# Side-chain chemistry of a minibinder against a bacterial hemerythrin

This site on a bacterial hemerythrin mixes exposed hydrocarbon with charge. Isoleucine, methionine and proline side chains lie among aspartates, asparagines and basic residues, so a binder has to cover the nonpolar surface without stranding the polar groups around it. Binding effects were judged entirely by computer, and all structures and outcomes here are predictions rather than measurements.

Target sequence: MKATEQLRNEHEGVLLMLRILGEVSRQLETTGTIHNEHLENILEFLKIFVDKCHHGKEEELLFPALVHVGIPQDGPIAAMLFEHEMGRKYIRVMTDAFDRHKLKDASAAEAIVRNAQDYIALLTDHIDKENNILFAMADDRLSPEAQEKLFEGFEKIEESRIGSGKHEEFHSLLHKLADFYLKGCCDQ

Starting binder, 66 residues: QSLSPLTEEEWDELWSLFGKVYAAPTPEERRRAKEEAIKYIERLKARYGEKMPSLKRYLDAVKRDK

Predicted complex (target, then binder):
Amino acid sequence: MKATEQLRNEHEGVLLMLRILGEVSRQLETTGTIHNEHLENILEFLKIFVDKCHHGKEEELLFPALVHVGIPQDGPIAAMLFEHEMGRKYIRVMTDAFDRHKLKDASAAEAIVRNAQDYIALLTDHIDKENNILFAMADDRLSPEAQEKLFEGFEKIEESRIGSGKHEEFHSLLHKLADFYLKGCCDQ
Amino acid sequence: QSLSPLTEEEWDELWSLFGKVYAAPTPEERRRAKEEAIKYIERLKARYGEKMPSLKRYLDAVKRDK
């Protein structure tokens, strides 16, 4: 399997969670309530699976490999890195707002909703650009040997940053939340 | 060397055009940069056709860019 194919497969899980977050945000906006455990688990997924692991693979292994084969660091790669930082900020703001919501701060719900919507918009566009521009360029420029080395490096990052127990939790979490929030959703 | 039919000069131009799109400081400049990138990718598609299917991906993605 290509390293870029692993990342594309992970994007399917991220996109599913973004749909879940969108529905959680919609319900919070219309009813004023959320299932605290669900949002806690969603934020953990965004911090660990998305930011620490998935973006870590890109930043530490993929993007340096792309620079090595001629893709400029100050073009598409710099843009993706900036969007990773923006995503981190949205996750941090959502987390802080959620803590305030648990303490009954009346303004917290709006902050959660706004930052969730901005995060969803940011990451949806981000994933499209990666899948269809940057990863396609990677497939055109990286040798099969380079792809294999990246894949092996990704496996090591995944082992160290997620581990098998947490990985199973995230997989189960996606299915549980999709069943709860997304009527007629896919089997993933 | 690339696993595609593009020359290194064609790759450099393509990357420069995407850089201009992503670095555009205003919506107007981004729109102009997108138009320039679209024209170039369409020229590459005319030249290489099915030999480089990723060009369609690039083109469609630039058109979707906000």

In the starting model, the binder lay against the target mainly through helices 1 and 3, with further contact from its N-terminal loop. Each step applied one or more mutations to the running best, initially the starting binder, and was compared with it. Mutations always refer to the binder.

## The surface around target M137 and D140, and the binder termini

Step 1 applied Y58→R, which was predicted to weaken contact with the target greatly. The helix 3 tyrosine had covered target I133, A136 and M137 while hydrogen bonding to the D140 side chain and the backbone of A136 and M137. The variant could not be placed reliably on the target, leaving the arginine's contacts unknown, and it was dropped.

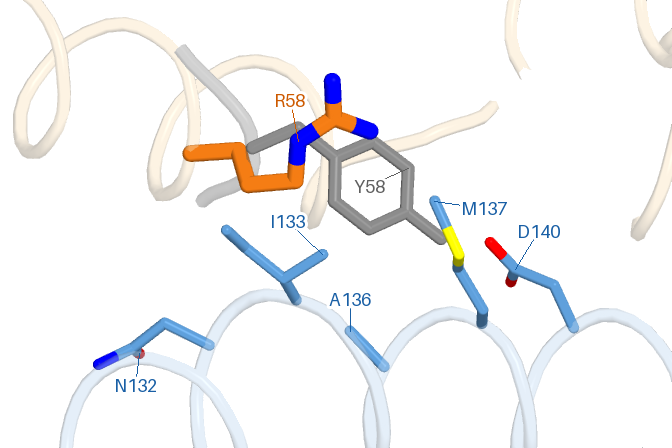
Y58→R, overlaid on the earlier pose near target I133, A136, M137 and D140, with the old side chain gray, the new one orange and target residues blue. Only one of the repeated predictions is pictured each time, with dashes for its possible hydrogen bonds; the description keeps to bonds found in a majority of the models.

In step 2, with S4→D + F18→Y in place, the binder fell far below the running best in predicted binding. S4 had rested against target D140, and F18 in helix 1 against target I133 and M137. No dependable complex emerged. An acid beside an acid and a hydroxyl on a nonpolar patch were both plausible liabilities, but their effects could not be separated.

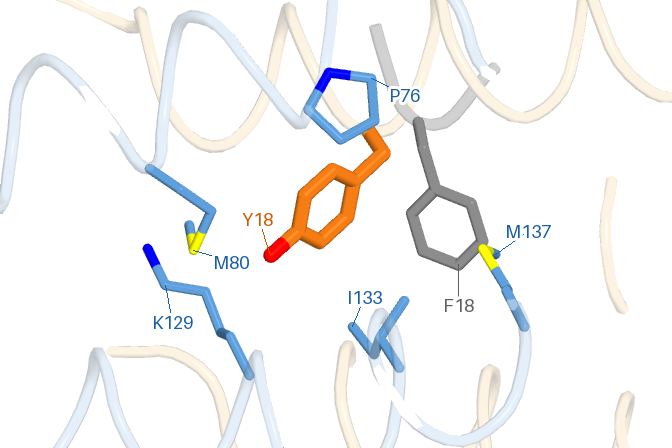
F18→Y with target P76, M80, K129, I133 and M137.

With Y58→I in step 3, the modelled association seemed to hold. Isoleucine kept the contacts with target I133, A136 and M137 but gave up the tyrosine's hydrogen bonds. Nearby, binder A61 reached target N132 and V62 reached I133, which may have offset that loss and a few others. The running best was unchanged.

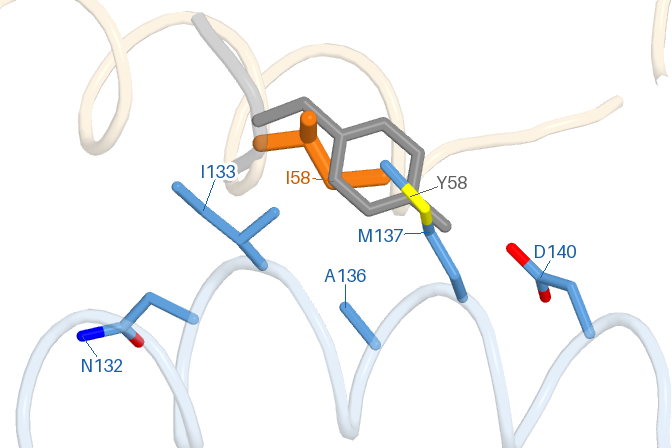
Y58→I beside target I133, A136, M137 and D140.

Step 4 introduced K66→H, predicted to be indistinguishable from the running best. Neither residue made a lasting target contact from the C-terminus, consistent with the neutral result. Small gains at binder L3 and W11 brought no advantage, and lysine stayed.

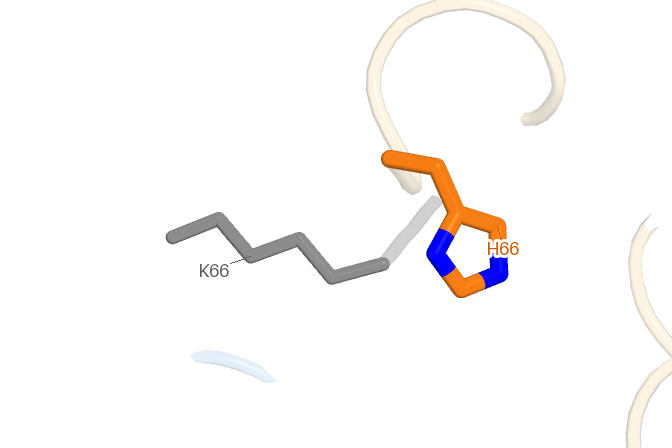
K66→H, with the old binder overlaid on the new pose and no target residue close enough to draw.

When E8→I was applied in step 5, computed binding weakened sharply. The helix 1 glutamate had formed a salt bridge with target R141, which isoleucine cannot make. Losing that pair or placing hydrocarbon in a charged setting may have contributed, but the model gave no trustworthy pose to confirm either.

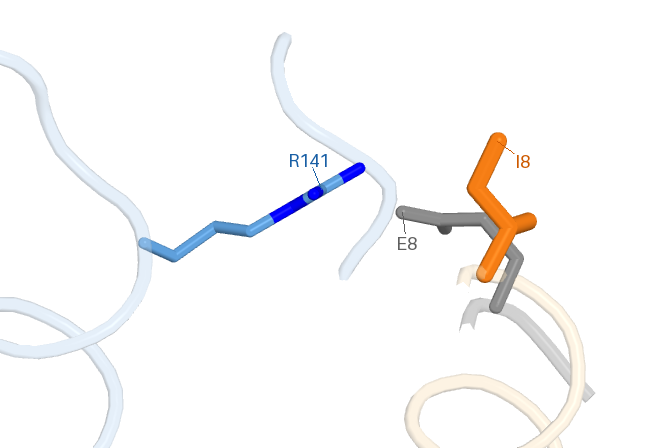
E8→I next to target R141.

With Y58→F in step 6, the binder was predicted to underperform the running best by a wide margin. Phenylalanine still touched target I133, A136 and M137 but lacked the hydrogen-bonding hydroxyl, and binder W15 lost target G70 and R141 while gaining P76. Isoleucine had shed the same hydrogen bonds without penalty, so the contacts did not explain the difference.

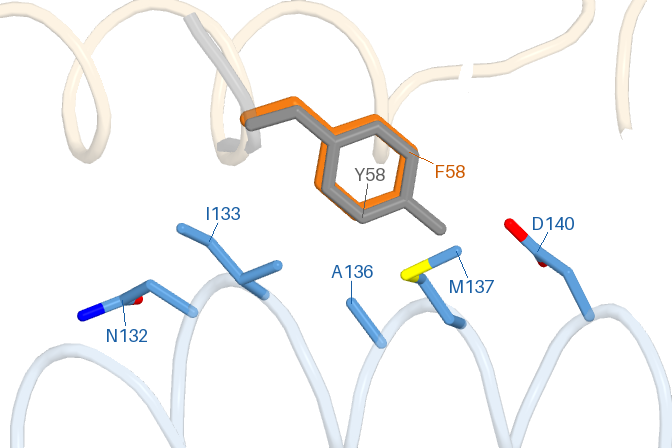
Y58→F beside target I133, A136, M137 and D140.

With S4→G in step 7, the predicted association deteriorated. Serine had leaned against target D140, which glycine only grazed. Glycine may also have made the N-terminal loop more flexible. New contacts from binder L3 to target L142 and from Y22 to I133 did not compensate, and the starting binder remained the running best.

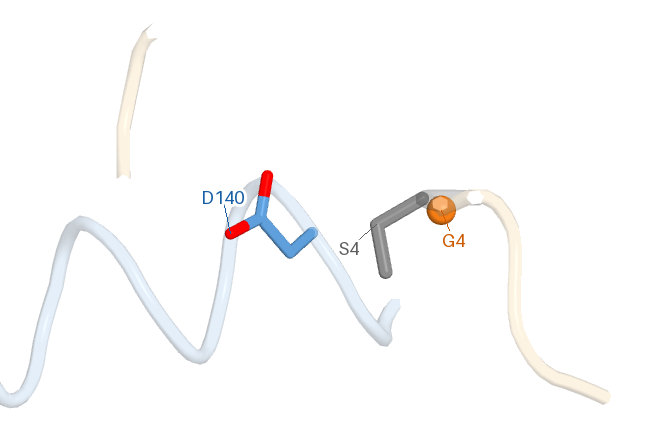
S4→G next to target D140.

## The N-terminal loop and the far end of helix 1

Step 8 combined L3→Y + Y22→F, predicted to be tighter than the running best. Tyrosine at position 3 kept the backbone hydrogen bond to target D140 and added contact with L142 and S143. Phenylalanine at position 22 retained target P76, A79 and K129 and reached M80 and I133, suggesting that a ring without a hydroxyl settled better into this largely nonpolar patch. Binder R30 also gained a salt bridge with target D125, while S4 lost touch with D140. Neither mutation could be credited alone, and both were carried forward.

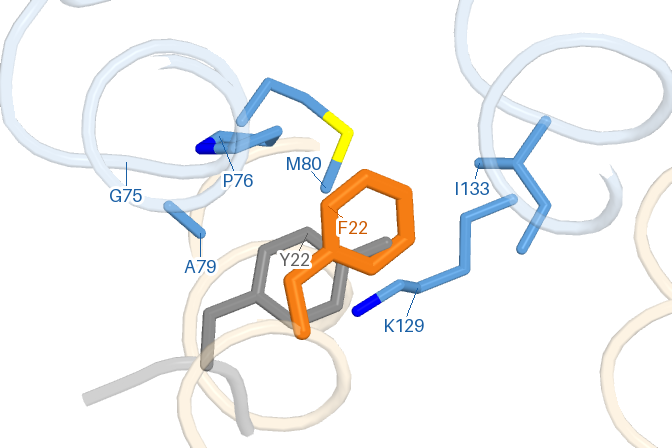
Y22→F among target P76, A79, M80, K129 and I133.

## Position 57 and the polar rim

When R57→D was applied in step 9, contact with the target was predicted to weaken. The helix 3 arginine had lain against target N132, close to the like charge of target R8. Reversing the charge might seem attractive, but aspartate made no steady contact at all, probably because it was too short. Binder Y58 also lost target I133, and the mutation was discarded.

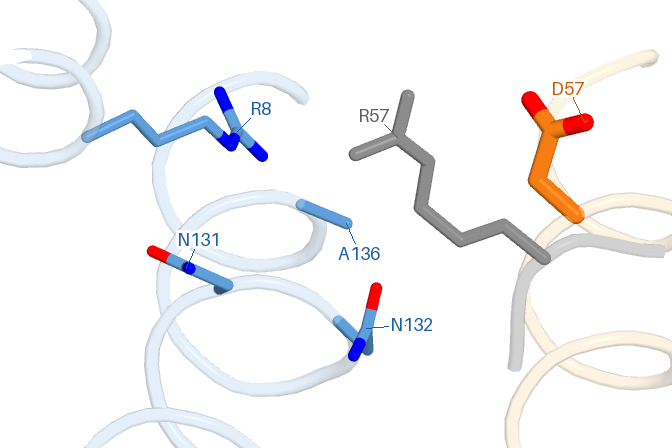
R57→D near target R8, N131, N132 and A136.

With E8→I + R57→M in place in step 10, the binder ranked far beneath the running best in modelled binding. The mutations removed the salt bridge to target R141 and replaced the arginine beside target N132 with an uncharged chain. No reliable arrangement was found. E8→I alone had been highly unfavorable earlier, so this step said little about methionine.

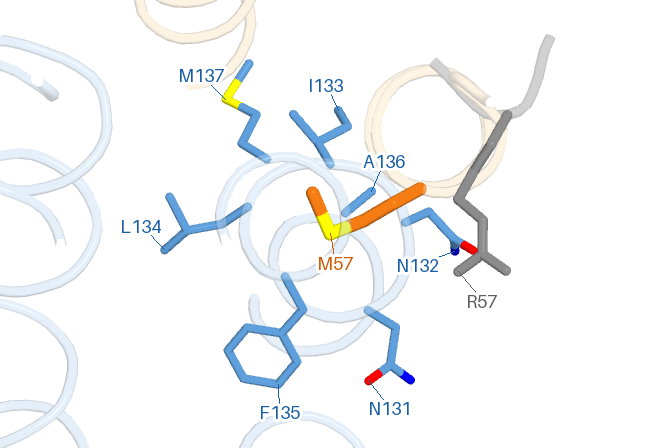
R57→M, overlaid on the earlier pose beside the target stretch from N131 to M137.

With G19→A + R57→L in step 11, the computed association seemed to worsen. Leucine only brushed target N132 and A136, a polar edge apparently ill suited to it. In helix 1, glycine had lightly touched target G75 and P76, whereas alanine grazed G75 alone. Binder F22 lost target M80, and R30 lost its salt bridge to D125. Either mutation could have been responsible.

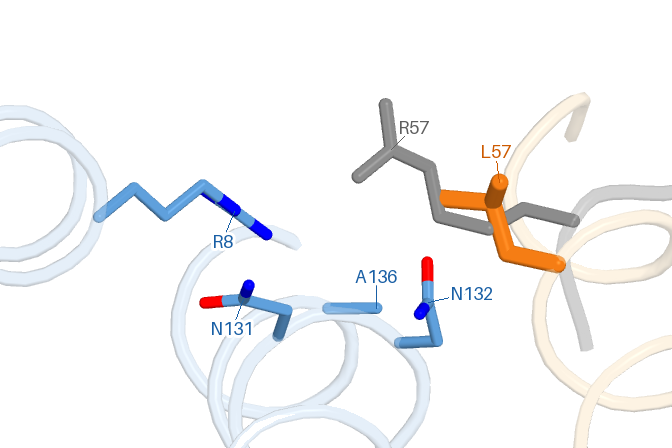
R57→L near target R8, N131, N132 and A136.

Step 12 combined Y3→I + F22→A + R57→K, predicted to be much looser than the running best. Lysine preserved the charge beside target N132, but the rings that had met target L142 and S143 and the patch around P76 and M80 were both gone. The loss of so much surface was a likely cause, although without a credible pose no single mutation could be blamed.

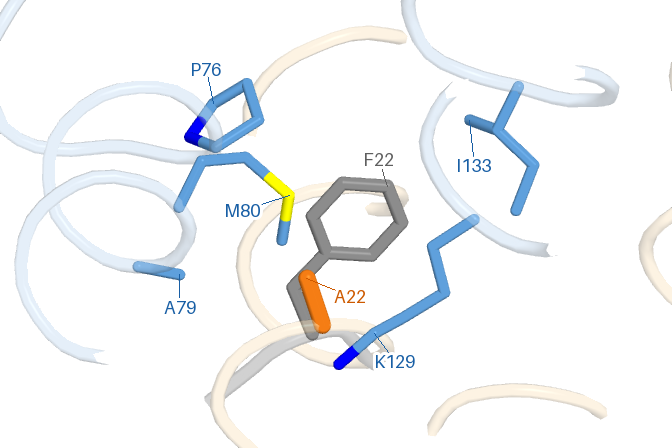
F22→A among target P76, A79, M80, K129 and I133.

When L14→R + R30→A + R57→I was applied in step 13, predicted binding fell steeply. A charge replaced the helix 1 leucine that had touched target M137, helix 2 lost the arginine paired with target D125, and hydrocarbon replaced the arginine beside target N132. Each was a plausible cost, but the complex was too uncertain to distinguish them. The step 8 design remained the running best.

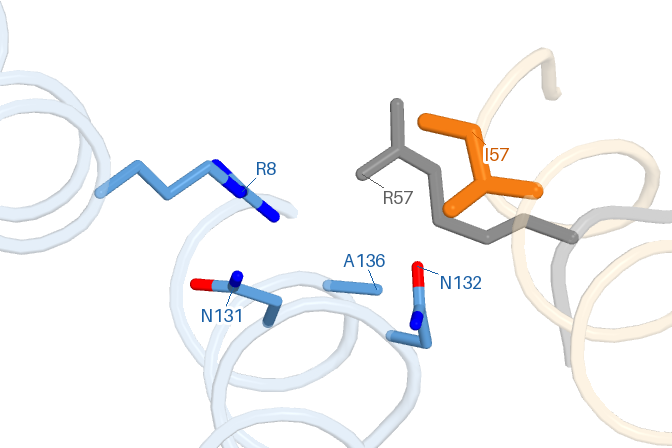
R57→I near target R8, N131, N132 and A136.

## Helix 1 against target residues 74 to 80

With F22→M + M52→I in place in step 14, the binder was predicted to trail the running best considerably. Methionine at position 22 kept target P76, M80 and K129 but lost A79 and I133. Loop position 52 barely reached target D140 with either side chain. This pointed to the missing ring as the likelier cause, though it was not isolated.

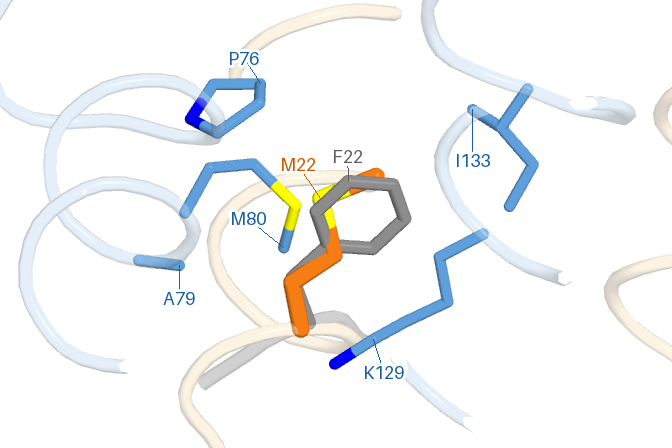
F22→M among target P76, A79, M80, K129 and I133.

With G19→L in step 15, the modelled association deteriorated markedly. Leucine met target D74 instead of skimming G75 and P76 as glycine had. The contacts from binder F22 to target M80 and from R30 to D125 disappeared, just as in the variant containing G19→A. A side chain here probably propped the end of helix 1 away from the target, and glycine was retained.

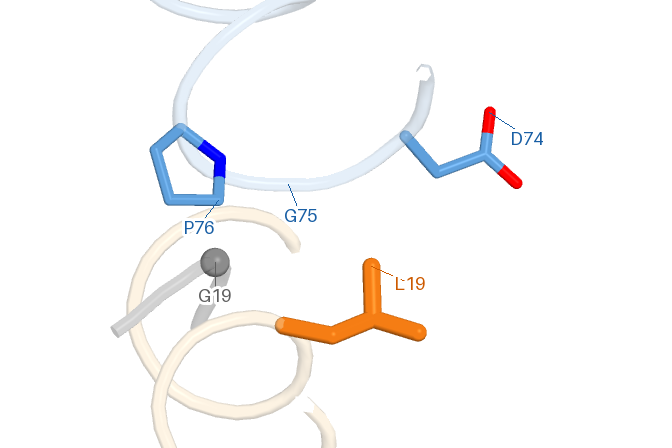
G19→L beside target D74, G75 and P76.

## Target D140 and the binder's outer contacts

Step 16 repeated Y58→R, this time predicted to be tighter than the running best. Arginine lost target I133 but kept contact with A136 and M137 and the hydrogen bond to the A136 backbone, and it formed a salt bridge with D140. Its long aliphatic stem and charged tip seemed to suit this boundary between nonpolar and acidic surface. Binder W11 gained target I71 and a hydrogen bond to the M137 backbone, while E8 lost its salt bridge to R141 and W15 lost G70 and R141. The mutation was carried forward.

The background differed from that of step 1 only by L3→Y + Y22→F. Those mutations may have anchored the binder well enough to accommodate arginine, with F22 covering target I133, but the contacts did not establish this.

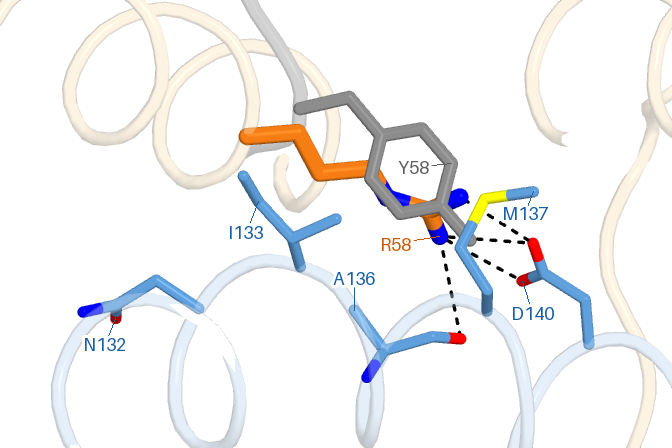
Y58→R beside target N132, I133, A136, M137 and D140.

When Y3→L + W11→F + D65→V was applied in step 17, contact with the target was predicted to strengthen. The restored leucine touched target D140 through S143, whereas tyrosine had lain further along, over L142 through P144. In helix 1, phenylalanine kept the tryptophan's contacts with target I71, M137, D140 and R141 without its hydrogen bonds. Near the C-terminus, valine removed a negative charge close to target D125 and rested against K129, plausibly relieving repulsion. Binder W15 also gained a hydrogen bond to the backbone of target D74. All three mutations were kept, with their individual contributions unresolved.

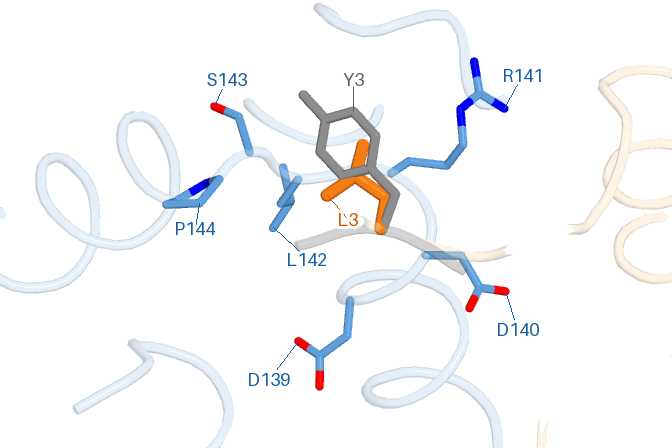
Y3→L along the target stretch from D139 to P144.

## The final complex

The step 17 design was the overall best. It differed from the start by W11→F + Y22→F + Y58→R + D65→V, had a confidently modelled interface, and was predicted to bind far better than the starting binder.

Final binder: QSLSPLTEEEFDELWSLFGKVFAAPTPEERRRAKEEAIKYIERLKARYGEKMPSLKRRLDAVKRVK

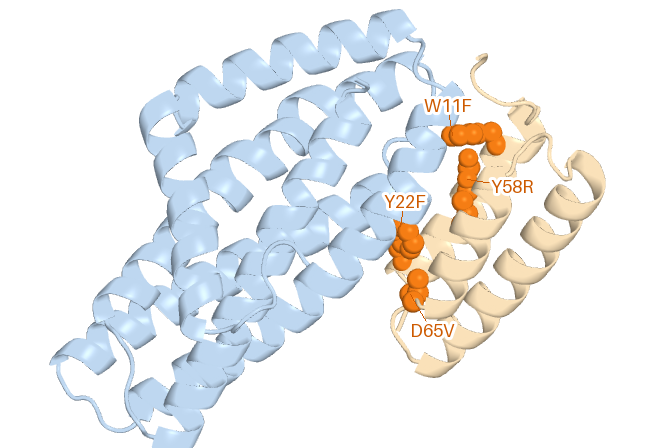
The final complex, with the target pale blue, the binder pale orange and the side chains that differ from the start as orange spheres.

## What this target wants from a binder

The predictions favored a nonpolar, aromatic-rich face on binder helix 1. F11, L14, W15 and F18 gathered around target M137, with W15 extending to I71, P72, P76 and I77, while F22 spanned target P76, A79, M80 and I133. Variants that added polarity at 14 or 18, or removed the ring at 22, fared badly, though always alongside other mutations. Position 19 was best left as glycine.

Around this core, the predictions favored long basic side chains on helix 3: R57 at target N131 and N132, R58 at D140, and the untested R64 at D128. No variant replacing R57 helped, despite the nearby target R8. Position 58 depended on context, since arginine was favored only once F22 and Y3 had been introduced, and phenylalanine was costly in the starting binder.

At the edges, the best-ranked design had leucine at 3 along target D140 to S143, serine at 4, and uncharged valine at 65 against target K129. The predictions argued against glycine at 4, bulk at 19, aspartate at 57 and isoleucine at 8, even though the E8 salt bridge itself proved dispensable. More tentatively, they argued against placing binder acids beside target D125 or D140.